The target was peptide deformylase from a Candidatus Parcubacteria bacterium, or possibly one domain of it. The site combined a helix-and-loop segment bearing aromatic side chains with neighbouring strands rich in arginine. The structures were all predicted, and every statement about binding was inferred from them without any measurement.

Target sequence: MKSLPLIPRDDPTLHQLSREVPDPRAPEIHQLIRDMQLTMRVKEGVGLAAPQVGQPLNIFVIDREFVDADRKRQSRWARWFPKQVPAVYINPELVRRSGDVVLLEEGCLSVPGVFGLVPRWEKVTLKAQDQNGRRFRVRASGLLAHVLQHEMDHLAGQLFTEKVKKYTTRK

Starting binder, an 82-residue minibinder: MLSLEEVRRLRDALERAVDENDPEAKRILKEILEKYGREGFLEKYYEFLLAVIRSDGNGDDFGEPADEMEDALNEYEERLRQ

At the start, binder helices 3 and 4 lay against target W77 and F81, while acidic residues on helices 1 and 4 paired with basic target residues, including R137 and R139. Each design was made from the running best and compared with it.

The first design was E68→Q, in helix 4, where the glutamate had rested against target F81 and K83. The replacement was predicted to strengthen binding and was kept. Q68 held the same neighbours and added hydrogen bonds to the backbone of both. An amide can donate hydrogen bonds as well as accept them, which probably suited this loop better than a carboxylate did.

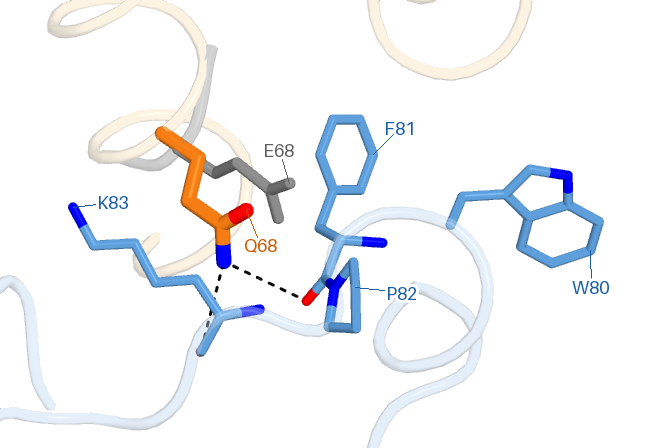
E68→Q beside target W80, F81, P82 and K83, with the old side chain gray, the new one orange and target residues blue. Throughout, dashed lines are the polar contacts of just the one model drawn; the description keeps to bonds found in a majority of the models.

E20→R changed a helix 1 residue that had only grazed target R96. This was a poorer predicted binder. The new arginine put a positive charge near R96, so repulsion was the likely cause, and a salt bridge from binder D60 to target K123 also disappeared.

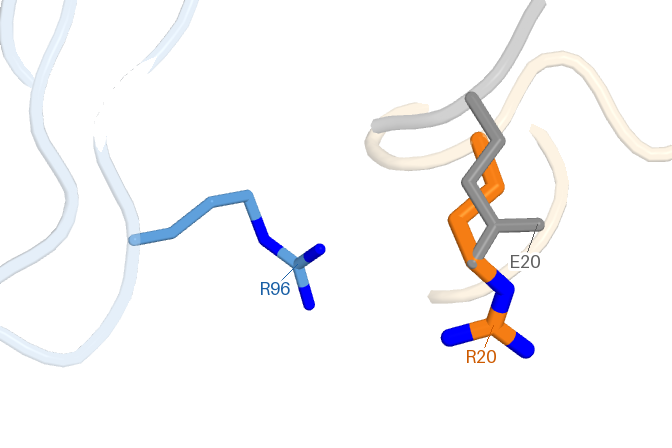
E20→R with target R96.

D19→S + Q68→E altered both helices 1 and 4. Binder D19 had lain against target R96, made a backbone hydrogen bond to it and paired with R139, while Q68 had bonded to the backbone of target F81 and K83. The modelled interface deteriorated sharply, and no reliable placement of the binder emerged. Losing the aspartate's charge and the glutamine's amide could each have contributed.

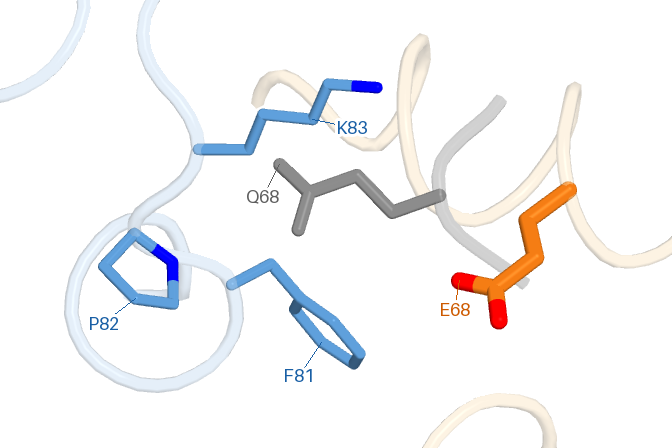
Q68→E with target F81, P82 and K83.

In D60→Q + E64→M, both in helix 4, the aspartate had formed a salt bridge with target K123 and the glutamate had leaned on target R71. The pair was predicted to stabilize the complex and joined the running best. Q60 hydrogen-bonded to target W77. M64 lay among target R71, K83, V85 and V138, with a main-chain hydrogen bond to R139. A flexible, nonpolar methionine plausibly fitted the valines and the aliphatic stems of the basic residues, though neither replacement was tested alone.

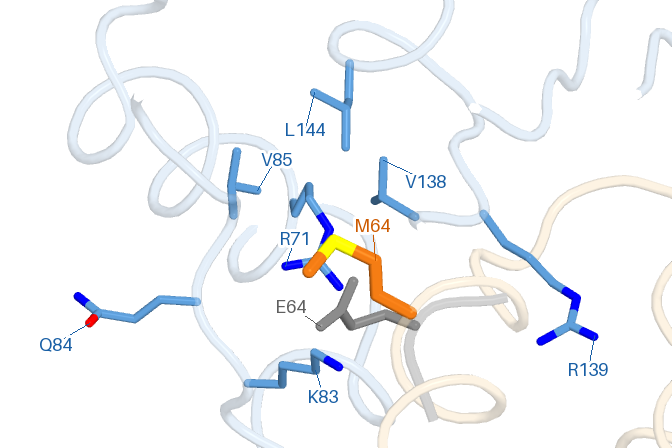
E64→M among target R71, K83, Q84, V85, V138, R139 and L144.

Next came Q68→R + D71→G. Binder Q68 had touched target F81 and K83 and bonded to the K83 backbone, and binder D71 had paired with that lysine's charge. Predicted binding weakened greatly. R68 still lay along the loop, now bonding to the backbone of target P82, but G71 made no lasting contact. An acid near K83 had given way to a nearby positive charge, and glycine may also have loosened helix 4.

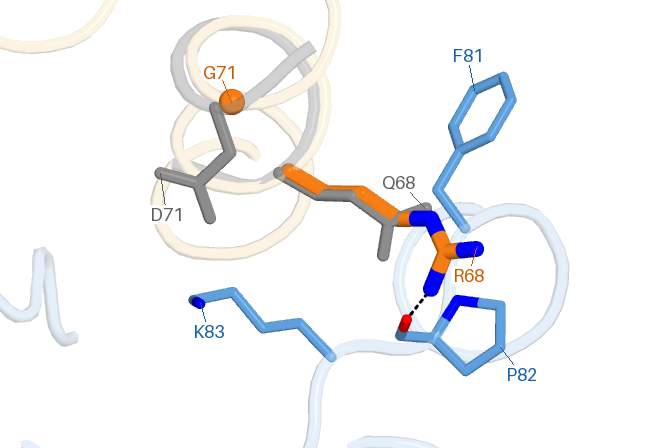
Q68→R + D71→G with target F81, P82 and K83.

D19→K + A51→W replaced the aspartate that lay against target R96 and paired with R139, along with a helix 3 alanine touching target W77. The result was a much poorer predicted binder, with no dependable docking position. Lysine between arginines could have been repelled, and tryptophan could have crowded W77, but the two effects could not be separated.

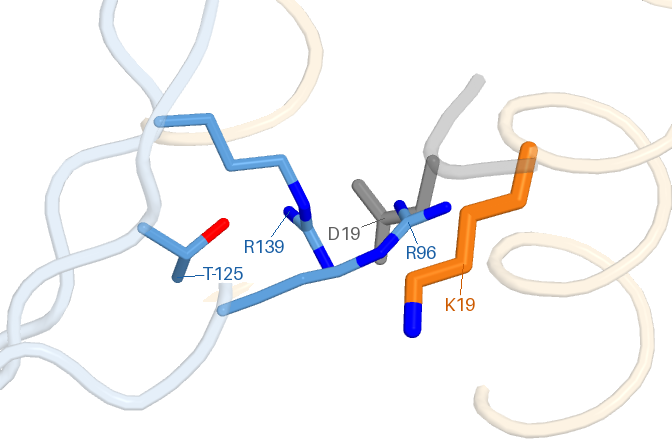
D19→K with target R96, T125 and R139.

With V18→Q, the change fell on a helix 1 valine at the fringe of target R139. It was predicted to destabilize the complex considerably. The glutamine was just as peripheral, although binder D19 stopped packing against R139, Q60 lost its bond to target W77, and M64 left target K83 for A78. The contacts at position 18 did not explain so large an effect.

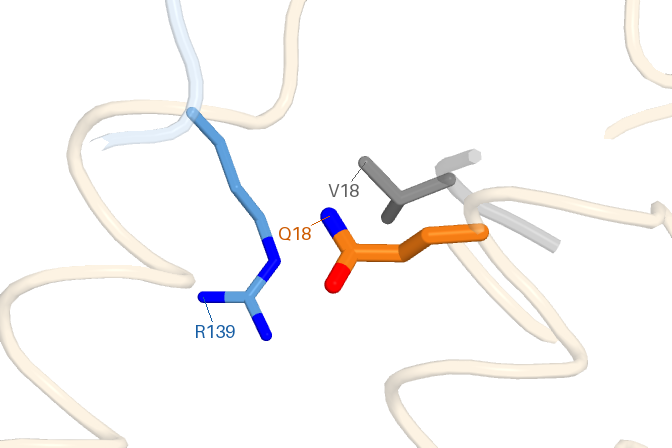
V18→Q with target R139.

E20→Y + K44→R + E70→D + E78→D spanned three helices. Binder E20 had skimmed target R96, K44 had rested on F81, E70 had paired with R137 and R139, and E78 had made no persistent contact. The modelled interface improved, and all four were carried forward. Y20 settled against R96, R44 only brushed F81, D70 kept the R139 salt bridge, and D78 remained out of contact. Binder A66 also met R139, and M64 shifted toward target S75 and A78. An aromatic ring against arginine is favorable chemistry, but this design could not assign the gain to any one replacement.

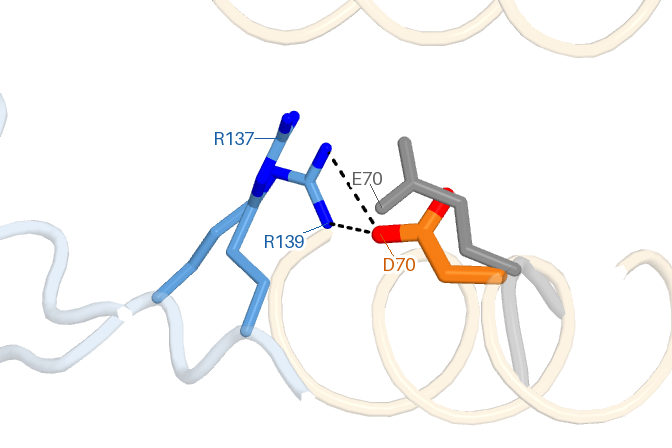
E70→D with target R137 and R139, the old binder laid onto the new pose.

E15→I + P65→F exchanged a helix 1 glutamate paired with target R137 and a helix 4 proline nestled against target W77 and F81. The complex was predicted to be far less stable, and the binder could not be placed with confidence. Isoleucine could not supply the salt bridge, and phenylalanine may have been too large for the proline's space.

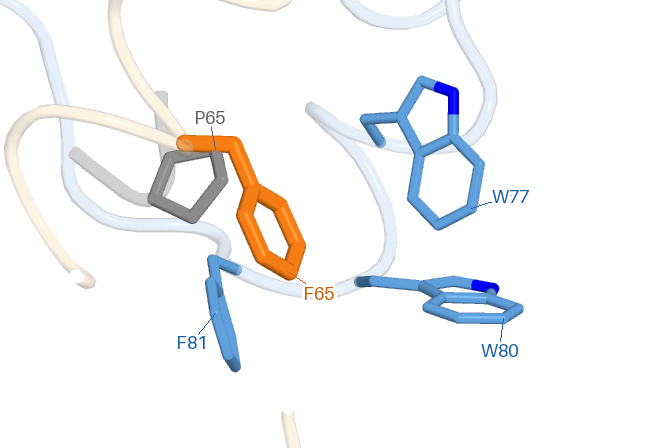
P65→F with target W77, W80 and F81.

The following design was D19→L + Q60→R + Q68→E + D70→W. Binder D19 had engaged target R96 and R139, Q60 had lightly touched R76 and K123, Q68 had held the loop at F81 and K83, and D70 had paired with R139. Together they were predicted to weaken binding severely. The binder shifted: L19 and W70 lay against R139, L19 made a backbone bond to target S98, R60 grazed S141, and E68 stayed on the loop. Binder E15 swapped R137 for R139. Removing two acids from around R139 was a plausible cause, though not an isolated one.

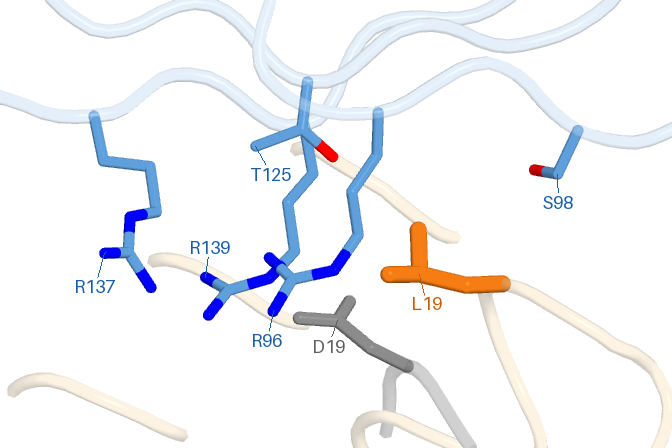
D19→L with target R96, S98, T125, R137 and R139.

P65→R changed only the proline lying against target W77 and F81. The modelled interface deteriorated drastically, leaving no trustworthy binding arrangement. As with phenylalanine, a much larger side chain may not have fitted against these rings, and the proline may also have shaped this part of helix 4.

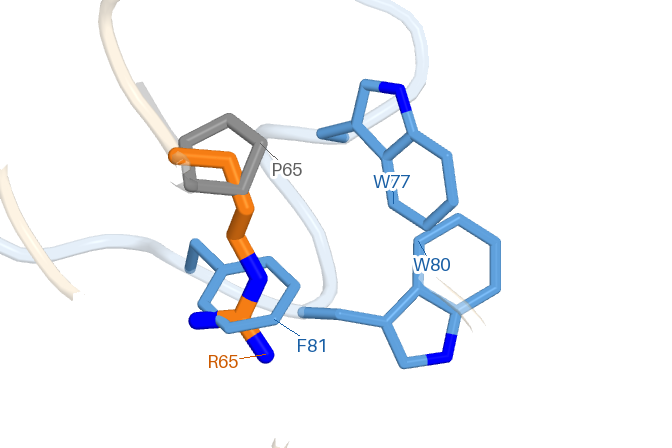
P65→R with target W77, W80 and F81, the variant laid onto the earlier design's pose.

G63→Q added a side chain in helix 4, where glycine had made only glancing contact with target R71 and R139. It gave a better predicted binder and became the running best. Q63 lay along target R139 and A140 and hydrogen-bonded to S141, including its backbone. Elsewhere, binder E47 met target W77, Q60 met S141, and D61 gained a backbone bond to S75. The glutamine probably filled unused space while finding polar partners for its amide.

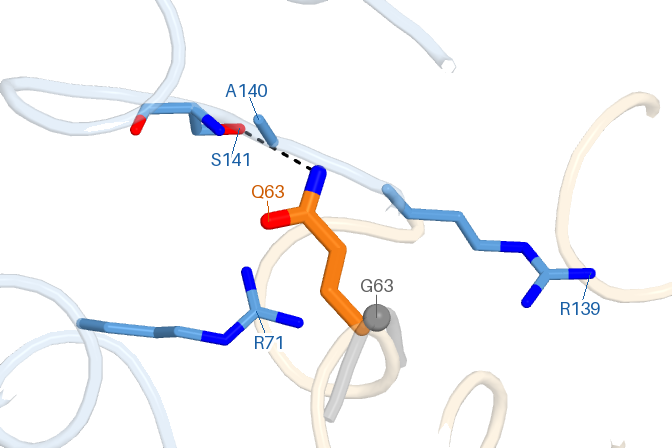
G63→Q with target R71, R139, A140 and S141.

D67→E lengthened a helix 4 acid that had paired with target R71 and R139, rested on V138 and R139, and bonded to the R139 backbone. This was predicted to destabilize the complex markedly. E67 kept the packing, the backbone bond and the R71 pairing, but traded the R139 salt bridge for one with target K83. Binder E15 also moved from target R137 to R96. With the charge unchanged, reach seemed to be what mattered.

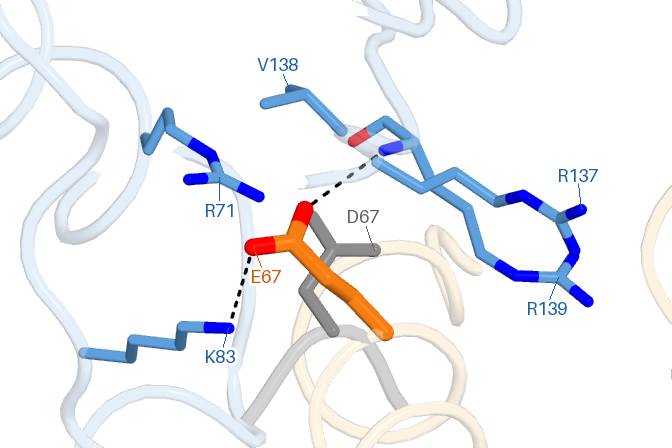
D67→E with target R71, K83, R137, V138 and R139.

D67→A instead removed the carboxylate that had linked target R71 and R139. Predicted binding was much weaker. Alanine merely touched R139, the position's polar bonds were gone, and binder D19 lost its backbone bond to target R96. Taken with the glutamate, this suggested a need for both the charge and the short length of aspartate.

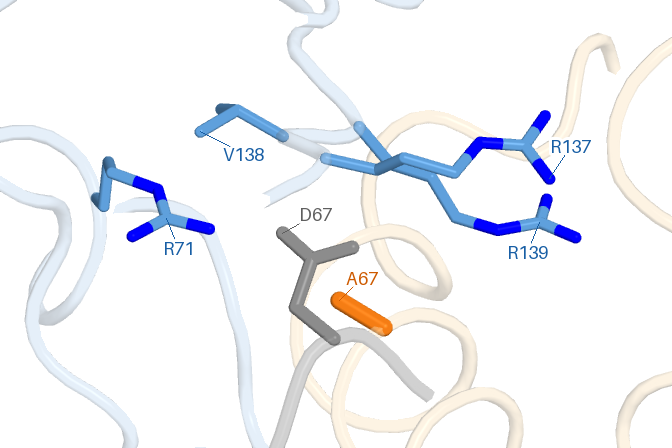
D67→A with target R71, R137, V138 and R139.

In Y20→S, the binder gave up the ring that had lain against target R96. The modelled interface deteriorated substantially. Serine scarcely reached the arginine, and contacts from binder E47, Q60 and M64 to target W77, S141 and P82, respectively, were lost too. This single replacement supported a role for tyrosine, probably as a broad, uncharged surface for R96 that serine, glutamate and arginine did not offer.

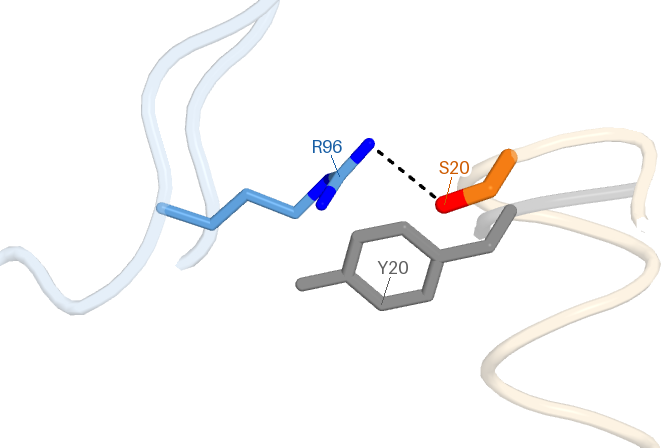
Y20→S with target R96.

Y20→F + F48→W + Q60→V + M64→Q changed four packing residues. Binder Y20 had touched target R96, F48 had touched W77 and F81, Q60 had touched Q74 and S141, and M64 had sat among R71, K72, A78 and P82. The combination was a far poorer predicted binder. F20, W48 and V60 kept their partners, with V60 adding target K123, whereas Q64 exchanged the methionine's packing for a bond to the F81 backbone. Binder R44 also left F81. The lost methionine packing was the most visible suspect, but any of the four could have contributed.

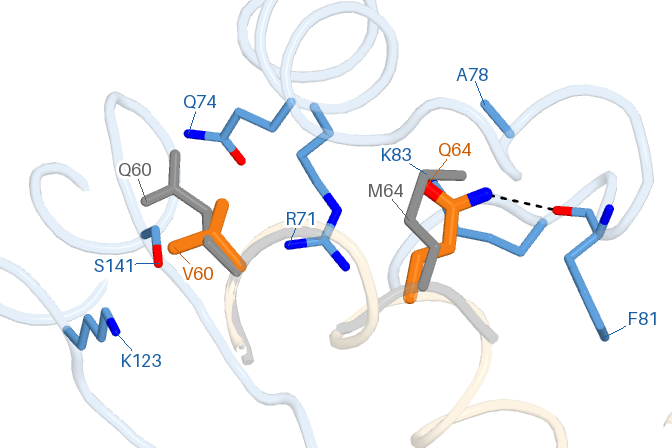
M64→Q + Q60→V with target R71, Q74, A78, F81, K83, K123 and S141.

D19→Y replaced the aspartate that had paired with target R139 and made a backbone bond to R96. It was predicted to weaken binding a great deal. The tyrosine spread across target R96, S98, K123 and V124 and bonded to the V124 backbone, but no longer engaged R139. Broader contact apparently could not substitute for the salt bridge, in keeping with the serine, lysine and leucine designs, which also lacked this acid.

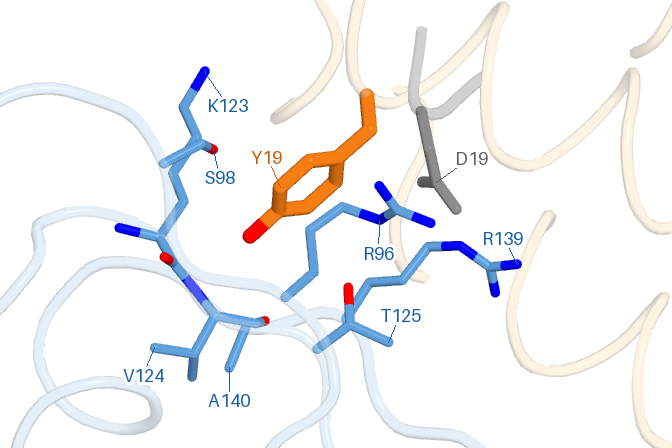
D19→Y with target R96, S98, K123, V124, T125, R139 and A140.

E15→I, this time alone, changed the glutamate that had lain against target R137 and paired with its charge. The predicted complex was strongly destabilized. Isoleucine still touched R137, but the salt bridge was gone, as were binder D70's pairing with that arginine and D61's packing against target R76. Nonpolar contact seemed insufficient where R137 had been given a counter-charge.

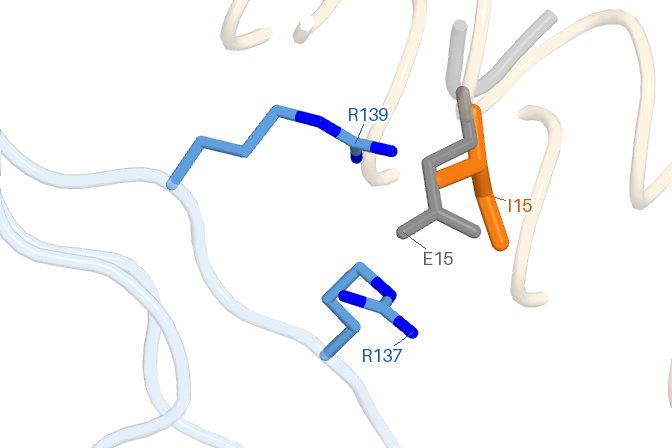
E15→I with target R137 and R139.

The best design overall was the one completed by G63→Q, carrying E20→Y + K44→R + D60→Q + G63→Q + E64→M + E68→Q + E70→D + E78→D. It was a far better predicted binder than the start, with a confidently modelled interface.

Final binder sequence: MLSLEEVRRLRDALERAVDYNDPEAKRILKEILEKYGREGFLERYYEFLLAVIRSDGNGQDFQMPADQMDDALNEYEDRLRQ

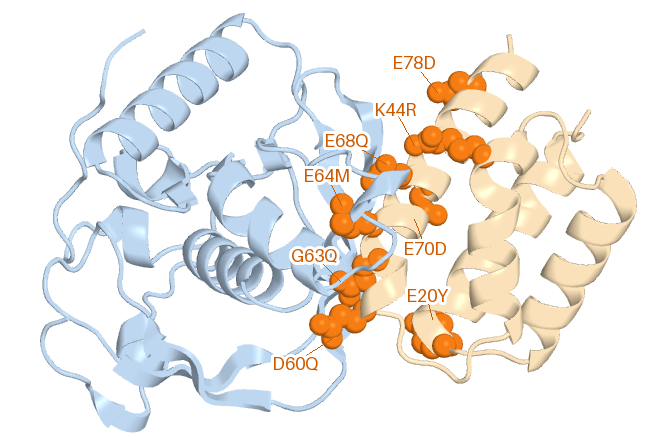
The whole final complex, with the target pale blue, the binder pale orange and side chains that differ from the start as orange spheres.

The predictions favored a binder that met the target's basic residues with precisely placed acids: E15 for target R137, D19 for R139, and the short D67 for R71 and R139. Binder D70 and D71 added pairings with the strand arginines and K83, though neither was changed alone. Over target W77 and F81, the preferred models kept a compact P65 alongside binder Y45, F48, A51 and F62, with a nonpolar M64 nearby, although only the proline was probed singly. They also favored an aromatic Y20 against target R96, and glutamines at binder positions 63 and 68 to hydrogen-bond with S141 and the F81–K83 backbone.

The predictions argued against positive charge beside target R96, bulky side chains at binder position 65, lengthening or neutralizing D67, shrinking Y20 to serine, and trading the helix 1 salt bridges for extra packing. They also favored leaving binder V18 in place, even though it hardly met the target.